Designing a nanobody against a Mucilaginibacter DUF695 protein

The target is a DUF695 domain-containing protein from Mucilaginibacter.

Target sequence: MDKRDNLLNKIKACGFPEKEVFVSVAEFFDGNDDDGSIGCNIFPDPPSLNEFRDTLETITKDSRTDIIYVRIADIEDGDWFYTDTVYIAGDYTLEEIEEKFAPLKPDEVYKGLIYSKPSNIPSLKDGSIGYSVWWD

Starting nanobody, numbered sequentially along the chain: EVQLVESGGGLVQAGESLRLSCAASGSPIAGLPVGWYRQPPGKQREGVAAIKSTGRILYAESVKGRFAISKANAKNTVYLQMNSLRPEDTAVYYCKVFINYKWYWGQGTQVTVSS

A model of the two together, with the target as the first chain:
């Protein structure tokens, strides 16, 4: 069973689309070769899929990062699943998140989780602040 | 079925103006991200102007101050006003709309600017 089918089964089992479904950075990128799966409307030129992967993996490994998850927005009409939002929490200010994500050219960064919380996202550590990084 | 039809292209002299229209059918475009792209002869397609779903307007540096993108939601149409045209603006111009996580492109309209 290929990696797309495995992830699709997980997404559906979590209740997509009736419930919000978030997956790890590793799950979103492992087996993903679809440049349209993230940041596809960035003007004038989107970063490559590899630039998204490398940047998000680096942020995942940062000691200040508590959690980082990728929101599944759509599962149809592409080789891979579509995301428009990364949820990140850690020992960061809004300005630090804006700076860390600037190479990925997000449209907005919001303090907090701007969607219904899925059951699989753990509680934040003390002092950890969550942010929703959104691409239009 | 969603369709986008560009019009308004043509042959003009340097320094003149043109207005491009992109009429959308099959879905409303109010609140959706829209844009204009162009493909110069022998070059890759490049972004010209965009309106984000938030209303934020973006331009390529080469067209800032000369081009204006707009959207008339009641007419379901995206416009590109092109002033002070230069020979390097010569290209096929395409509109793009992002609807339900899918891109729709028009067929393109040719703009040719002679010196």
């Amino acid at each position: 069973m290929d990696k797309r089918d495995n992830l699709l089964n997980k997404i559906k089992a979590c209740g997509f689309p009736e419930k919000e479904v978030f997956v790890s950075v590793a799950e979103f990128f492992d087996g993903n070769d679809d440049d349209g799966s993230i940041g596809c409307n960035i003007f004038p030129d989107p970063p490559s899929l590899n630039e998204f992967r490398d940047t998000l993996e680096t942020i995942t490994k940062d000691s200040r990062t508590d959690i980082i998850y990728v929101r599944i927005a759509d599962i149809e009409d592409g080789d891979w699943f579509y995301t428009d939002t990364v949820y990140i929490a850690g020992d960061y200010t809004l300005e630090e998140i804006e700076e860390k994500f600037a190479p990925l050219k997000p449209d907005e960064v919001y303090k907090g989780l701007i969607y219904s919380k899925p059951s699989n996202i753990p509680s934040l550590k003390d002092g950890s602040i969550g942010y929703s990084v959104w691409w239009d | 079925e969603v369709q986008l039809v560009e019009s308004g292209g043509g042959l003009v002299q340097a320094g003149e103006s043109l207005r491009l229209s992109c009429a959308a059918s099959g879905s409303p475009i109010a609140g959706l991200p829209v844009g204009w792209y162009r493909q110069p002869p022998g070059k890759q397609r490049e972004g010209v102007a965009a309106i984000k779903s938030t209303g934020r307007i973006l331009y390529a540096e080469s067209v800032k101050g000369r081009f204006a993108i707009s959207k008339a939601n009641a007419k379901n149409t995206v416009y590109l006003q092109m002033n002070s045209l230069r020979p390097e603006d010569t290209a096929v111009y395409y509109c793009k709309v992002f609807i339900n996580y899918k891109w729709y492109w028009g067929q393109g309209t040719q703009v040719t600017v002679s010196s």

All structures and outcomes here are predictions from a model, and none has been checked by experiment.

The first mutant is S53H+Y101V, and its predicted effect is strongly negative. In the starting design, S53 in CDR2 hydrogen-bonds to target D136 through both backbone and side chain, while Y101 in CDR3 rests against target A73, D74 and Y82. The mutant cannot be placed reliably on the target, so there are no new contacts to compare, and either change could be responsible. The starting sequence remains the working design.

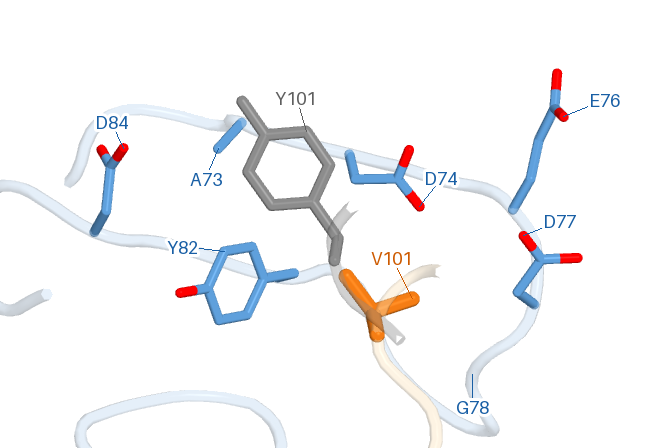
Y101V near target A73, D74 and Y82, with the old side chain in gray, the new one in orange and target residues in blue. Each close-up shows one of several predicted models, with close polar atoms joined by dashes; the discussion ignores those that don't recur across predictions.

Y101R is predicted to be harmless, with no clear gain. The arginine keeps the contacts with target D74 and Y82, adds a salt bridge to D74, and hydrogen-bonds to the backbone of target D77 and W80. A positive charge suits these acidic loops, but it may only make up for the lost aromatic packing. The change is not kept.

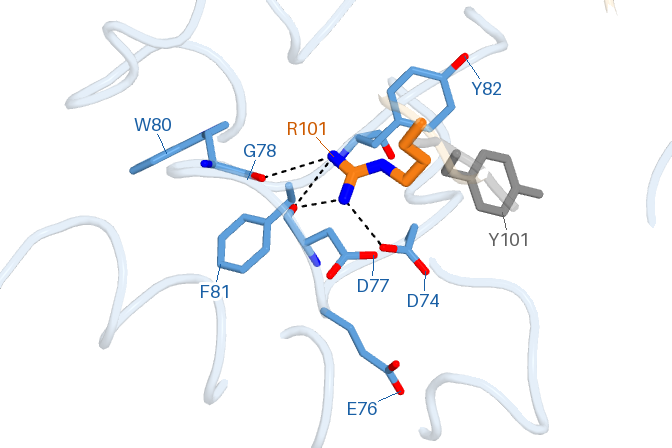
Y101R with target D74, D77, W80 and Y82.

N100V+W103Q, a pair of changes in CDR3, is predicted to be very helpful. Position 100 has no stable contact with the target as either asparagine or valine. At 103, glutamine still touches target C40 but lacks the tryptophan's hydrogen bond to target N41. The contacts do not explain the gain, and we cannot assign it to either change alone. This mutant becomes the working design.

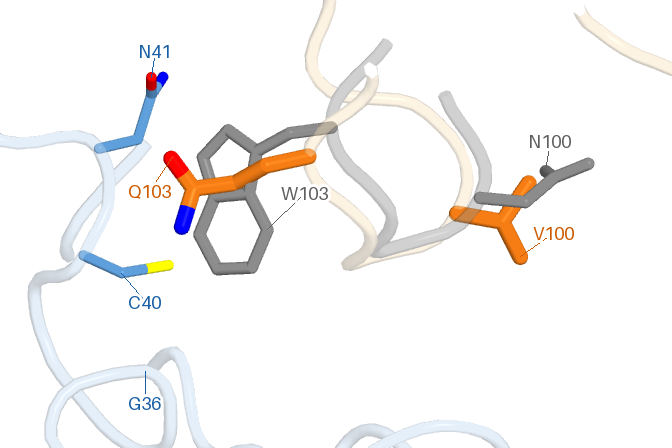
N100V+W103Q with target G36, C40 and N41.

For S53G+F98M, the predicted effect is large and negative. Methionine at 98 in CDR3 touches the same target residues as phenylalanine: C40, N41 and Y82. Glycine at 53 keeps the backbone hydrogen bond to target D136 but has no side chain to make the second one. That loss is a plausible cause, although the more flexible methionine may also contribute.

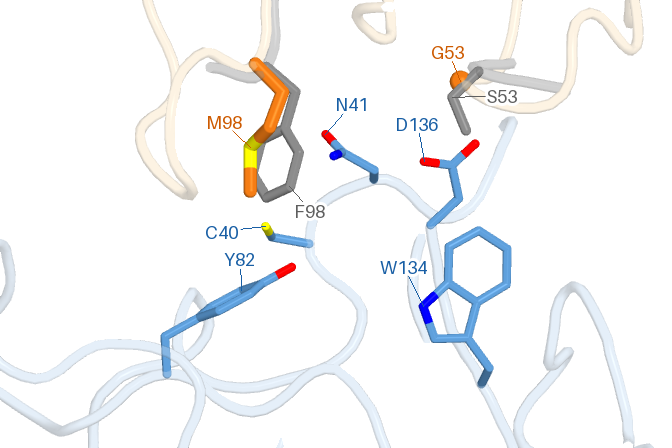
S53G+F98M with target C40, N41, Y82 and D136.

S53A is predicted to be very harmful. Alanine is serine without its hydroxyl, so this is a clean comparison: the backbone hydrogen bond to target D136 survives and the side-chain bond disappears. We can infer that the hydroxyl matters, and its removal could be enough to explain the previous mutant.

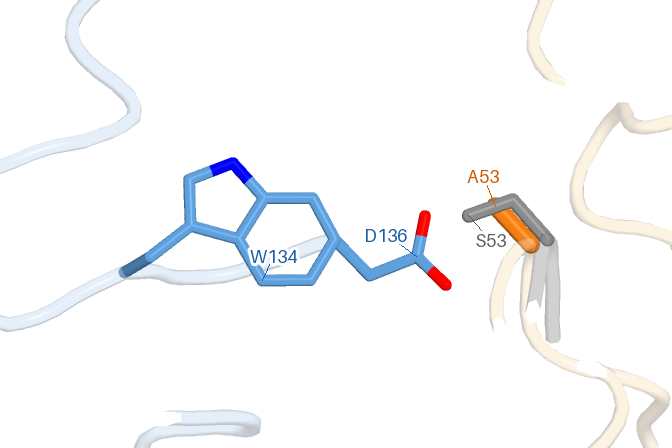
S53A beside target W134 and D136.

Y101R, now made alongside V100 and Q103, has a strongly positive predicted effect. In place of the tyrosine's packing against target A73, D74 and Y82, the arginine forms a salt bridge with target D34, hydrogen-bonds to the backbone of G36 and W80, and lies against G36, D77 and Y82. Binder V100 now touches target D74 and Y82 and makes a backbone hydrogen bond to Y82, which binder F98 no longer contacts.

The same change made little difference earlier, so its value depends on its neighbors. Perhaps the altered CDR3 lets arginine reach a site where its charge and several hydrogen-bond donors are better used. R101 joins the working design.

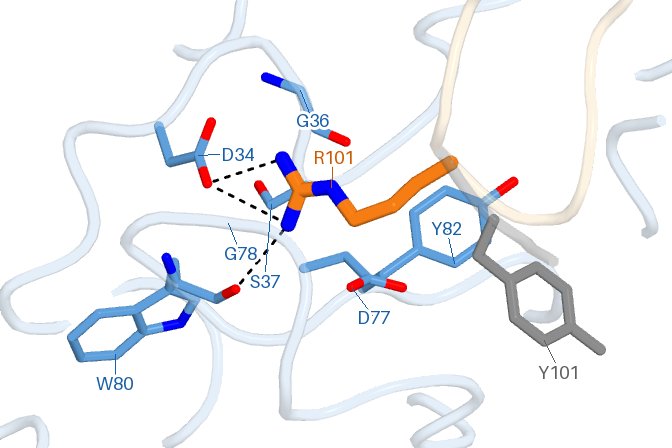
Y101R with target D34, G36, D77, W80 and Y82.

F98W+R101H is predicted to be harmful. Histidine, shorter than arginine and mostly uncharged, still touches target D77 and Y82 but loses the D34 salt bridge and both hydrogen bonds. Of the phenylalanine's contacts with target C40, N41 and D136, the bulkier tryptophan keeps only N41. New hydrogen bonds from binder Y37 and V100 apparently do not compensate, and the two changes cannot be judged separately.

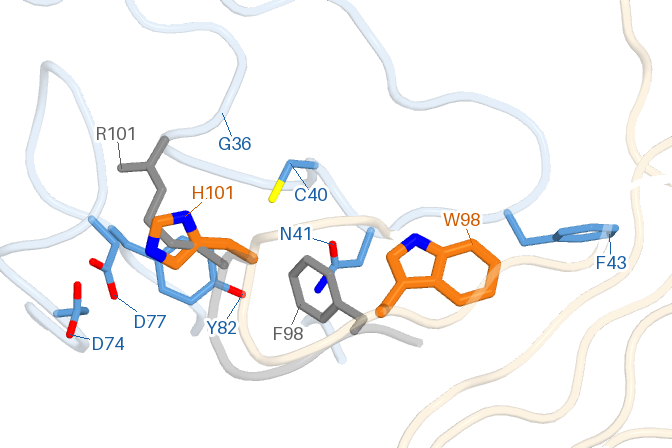
F98W+R101H with target C40, N41, D77 and Y82.

The predicted effect of L58E+R101Y is strongly negative. Tyrosine returns to target A73, D74 and Y82, giving up the arginine's polar contacts and undoing a change we know was favored. At 58 in CDR2, glutamate still touches target F43, though a charged group is generally a poorer partner than leucine for an aromatic ring. How much it adds to the loss is unclear.

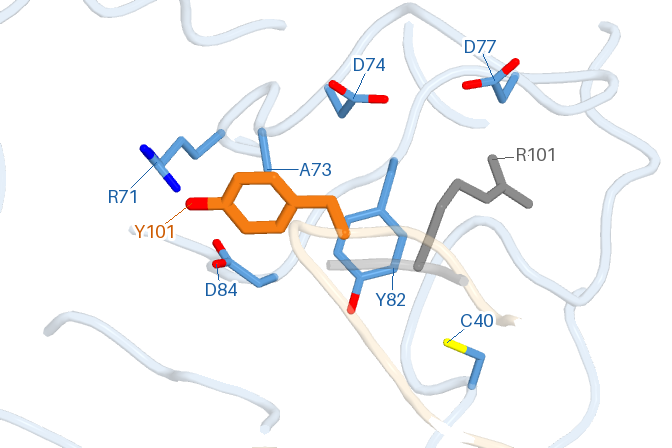
R101Y with target A73, D74 and Y82.

K52Q+K102G is predicted to be very harmful. In the working design, K52 in CDR2 forms a salt bridge with target D107, hydrogen-bonds to the backbone of N41 and touches D136. K102 in CDR3 pairs with target D77. The mutant has no dependable docked arrangement. Removing two positive charges that face an acidic surface is a likely reason, but we cannot divide the effect between them.

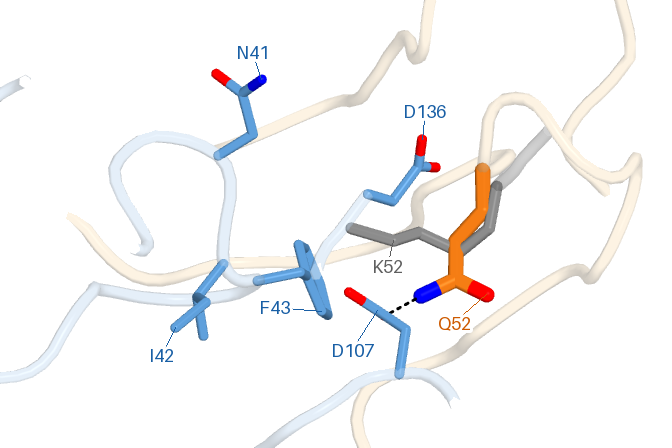
K52Q near target N41, D107 and D136.

S53K has a negative predicted effect. Lysine keeps the backbone hydrogen bond to target D136 and gains packing against target W134, but the side-chain hydrogen bond is gone. Despite its opposite charge, it makes no salt bridge with D136, perhaps because it is too long to take the hydroxyl's place.

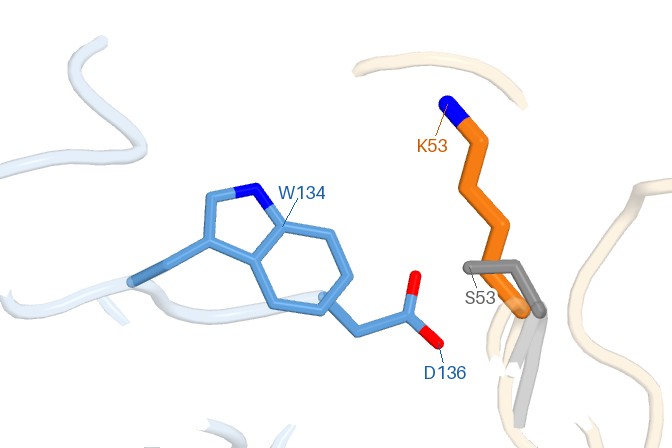
S53K beside target W134 and D136.

With K52W, the predicted effect is strongly negative, and the model finds no convincing way to seat the nanobody. Tryptophan cannot replace the lysine's salt bridge to target D107, and its rigid rings may crowd the space near target N41 and D136. This single change shows that position 52 is sensitive, though it does not separate charge from size.

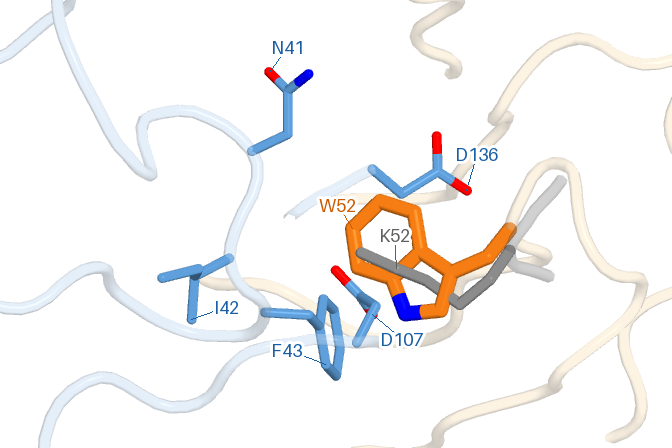
K52W near target N41, D107 and D136.

S53T is predicted to be harmless. Threonine retains both hydrogen bonds to target D136, and neighboring binder T54 gains a contact with target E108. Every tested mutant lacking a hydroxyl at 53 fares worse, while this one holds level, which supports our reading of the position. With no clear gain, the working design keeps serine.

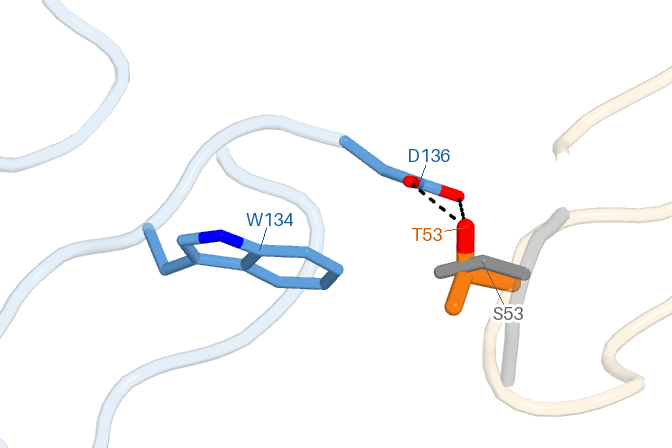
S53T beside target W134 and D136.

R56D+L58W, both in CDR2, is predicted to be very harmful. The arginine at 56 only grazes target D107, but aspartate brings a negative charge close to target E108. Tryptophan at 58 extends the leucine's contact with target F43 to include P44. Meanwhile, binder K52 loses its hydrogen bond to target N41, and both K52 and binder P33 lose touch with target D136. Charge repulsion, added bulk or both may be displacing the loop.

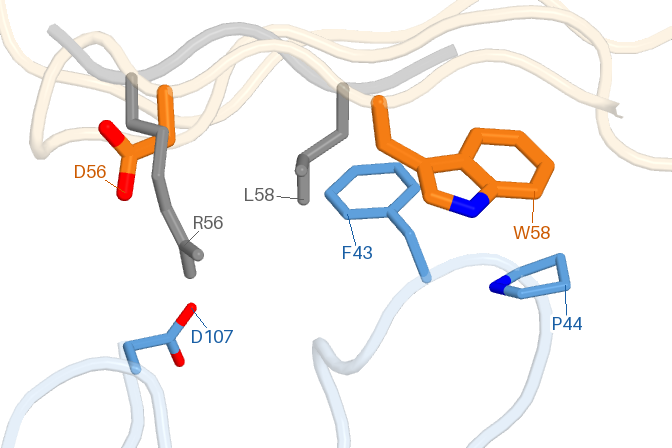
R56D+L58W with target F43, P44 and D107.

The predicted effect of F98L is negative. Leucine keeps the contact with target N41 but not those with C40 and D136. Binder V100 also loses its hydrogen bond to target Y82, and binder K102 its salt bridge to target D77, although R101 gains a bond to the D77 backbone. The phenyl ring may therefore help position the rest of CDR3.

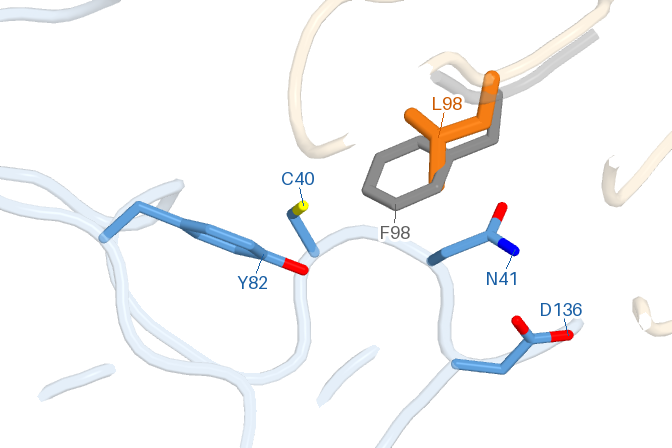
F98L with target C40, N41, Y82 and D136.

R101M+Q103I is predicted to be highly harmful. Methionine lies in much the same place as arginine, against target G36, D77, G78 and Y82, but makes neither the D34 salt bridge nor the hydrogen bonds. Position 103 only brushes target C40 before and after. The lost polar contacts are the likelier cause, though an effect of isoleucine cannot be excluded.

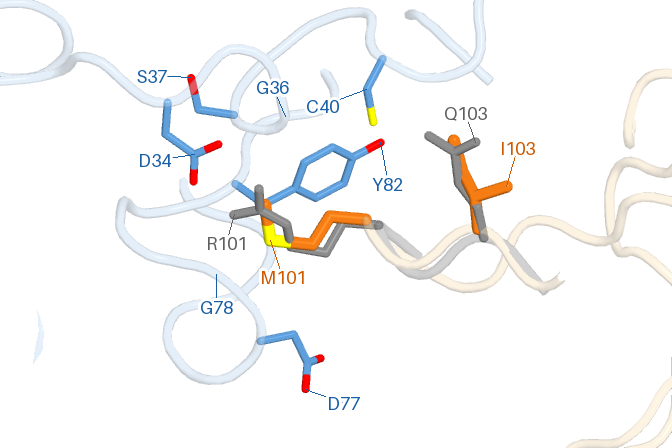
R101M+Q103I with target D34, G36, C40, D77 and Y82.

For R101F, the predicted effect is large and negative. Like tyrosine, phenylalanine settles against target A73, D74 and Y82, leaving the arginine's salt bridge and hydrogen bonds unmade. Binder T54, F98 and V100 each lose a contact too. As a single change, it supports the inference that aromatic packing cannot replace arginine in this version of CDR3.

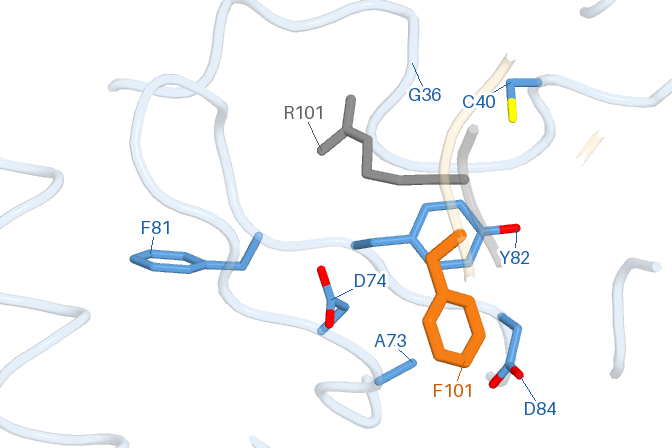
R101F with target A73, D74 and Y82.

The best design overall carries N100V+Y101R+W103Q. It is predicted to be much better than the start, and its interface is modelled with confidence.

Final sequence: EVQLVESGGGLVQAGESLRLSCAASGSPIAGLPVGWYRQPPGKQREGVAAIKSTGRILYAESVKGRFAISKANAKNTVYLQMNSLRPEDTAVYYCKVFIVRKQYWGQGTQVTVSS

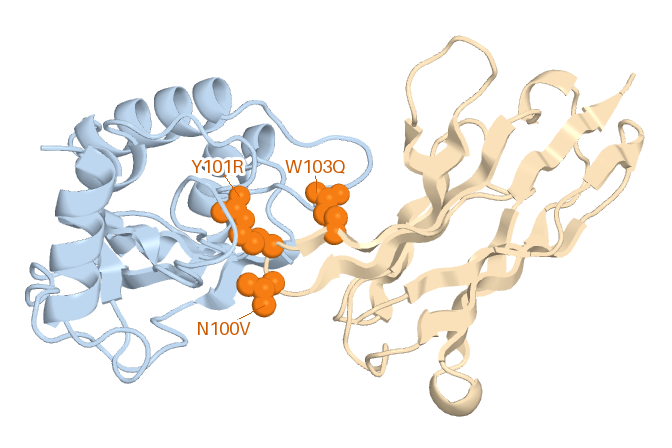
The final complex, with the target in pale blue, the nanobody in pale orange and the side chains that differ from the start as orange spheres.

For this target, the predictions favor positive charges that reach particular aspartates. Binder K52 pairs with target D107, and binder R101 pairs with target D34 while hydrogen-bonding to nearby backbone. The advantage of R101 appears with V100 and Q103, so the three are best kept together. Binder K102 pairs with target D77, though it is never tested alone.

The predictions also favor a small hydroxyl side chain, serine or threonine, at binder position 53 for target D136, and phenylalanine at 98 against target C40 and N41. Leucine at 58 covers target F43, with less evidence that it is required. They argue against removing the hydroxyl at 53, putting tryptophan at 52, shrinking 98 to leucine, or trading R101 for an uncharged side chain. More tentatively, they argue against adding acidic residues to CDR2, which faces an already acidic surface.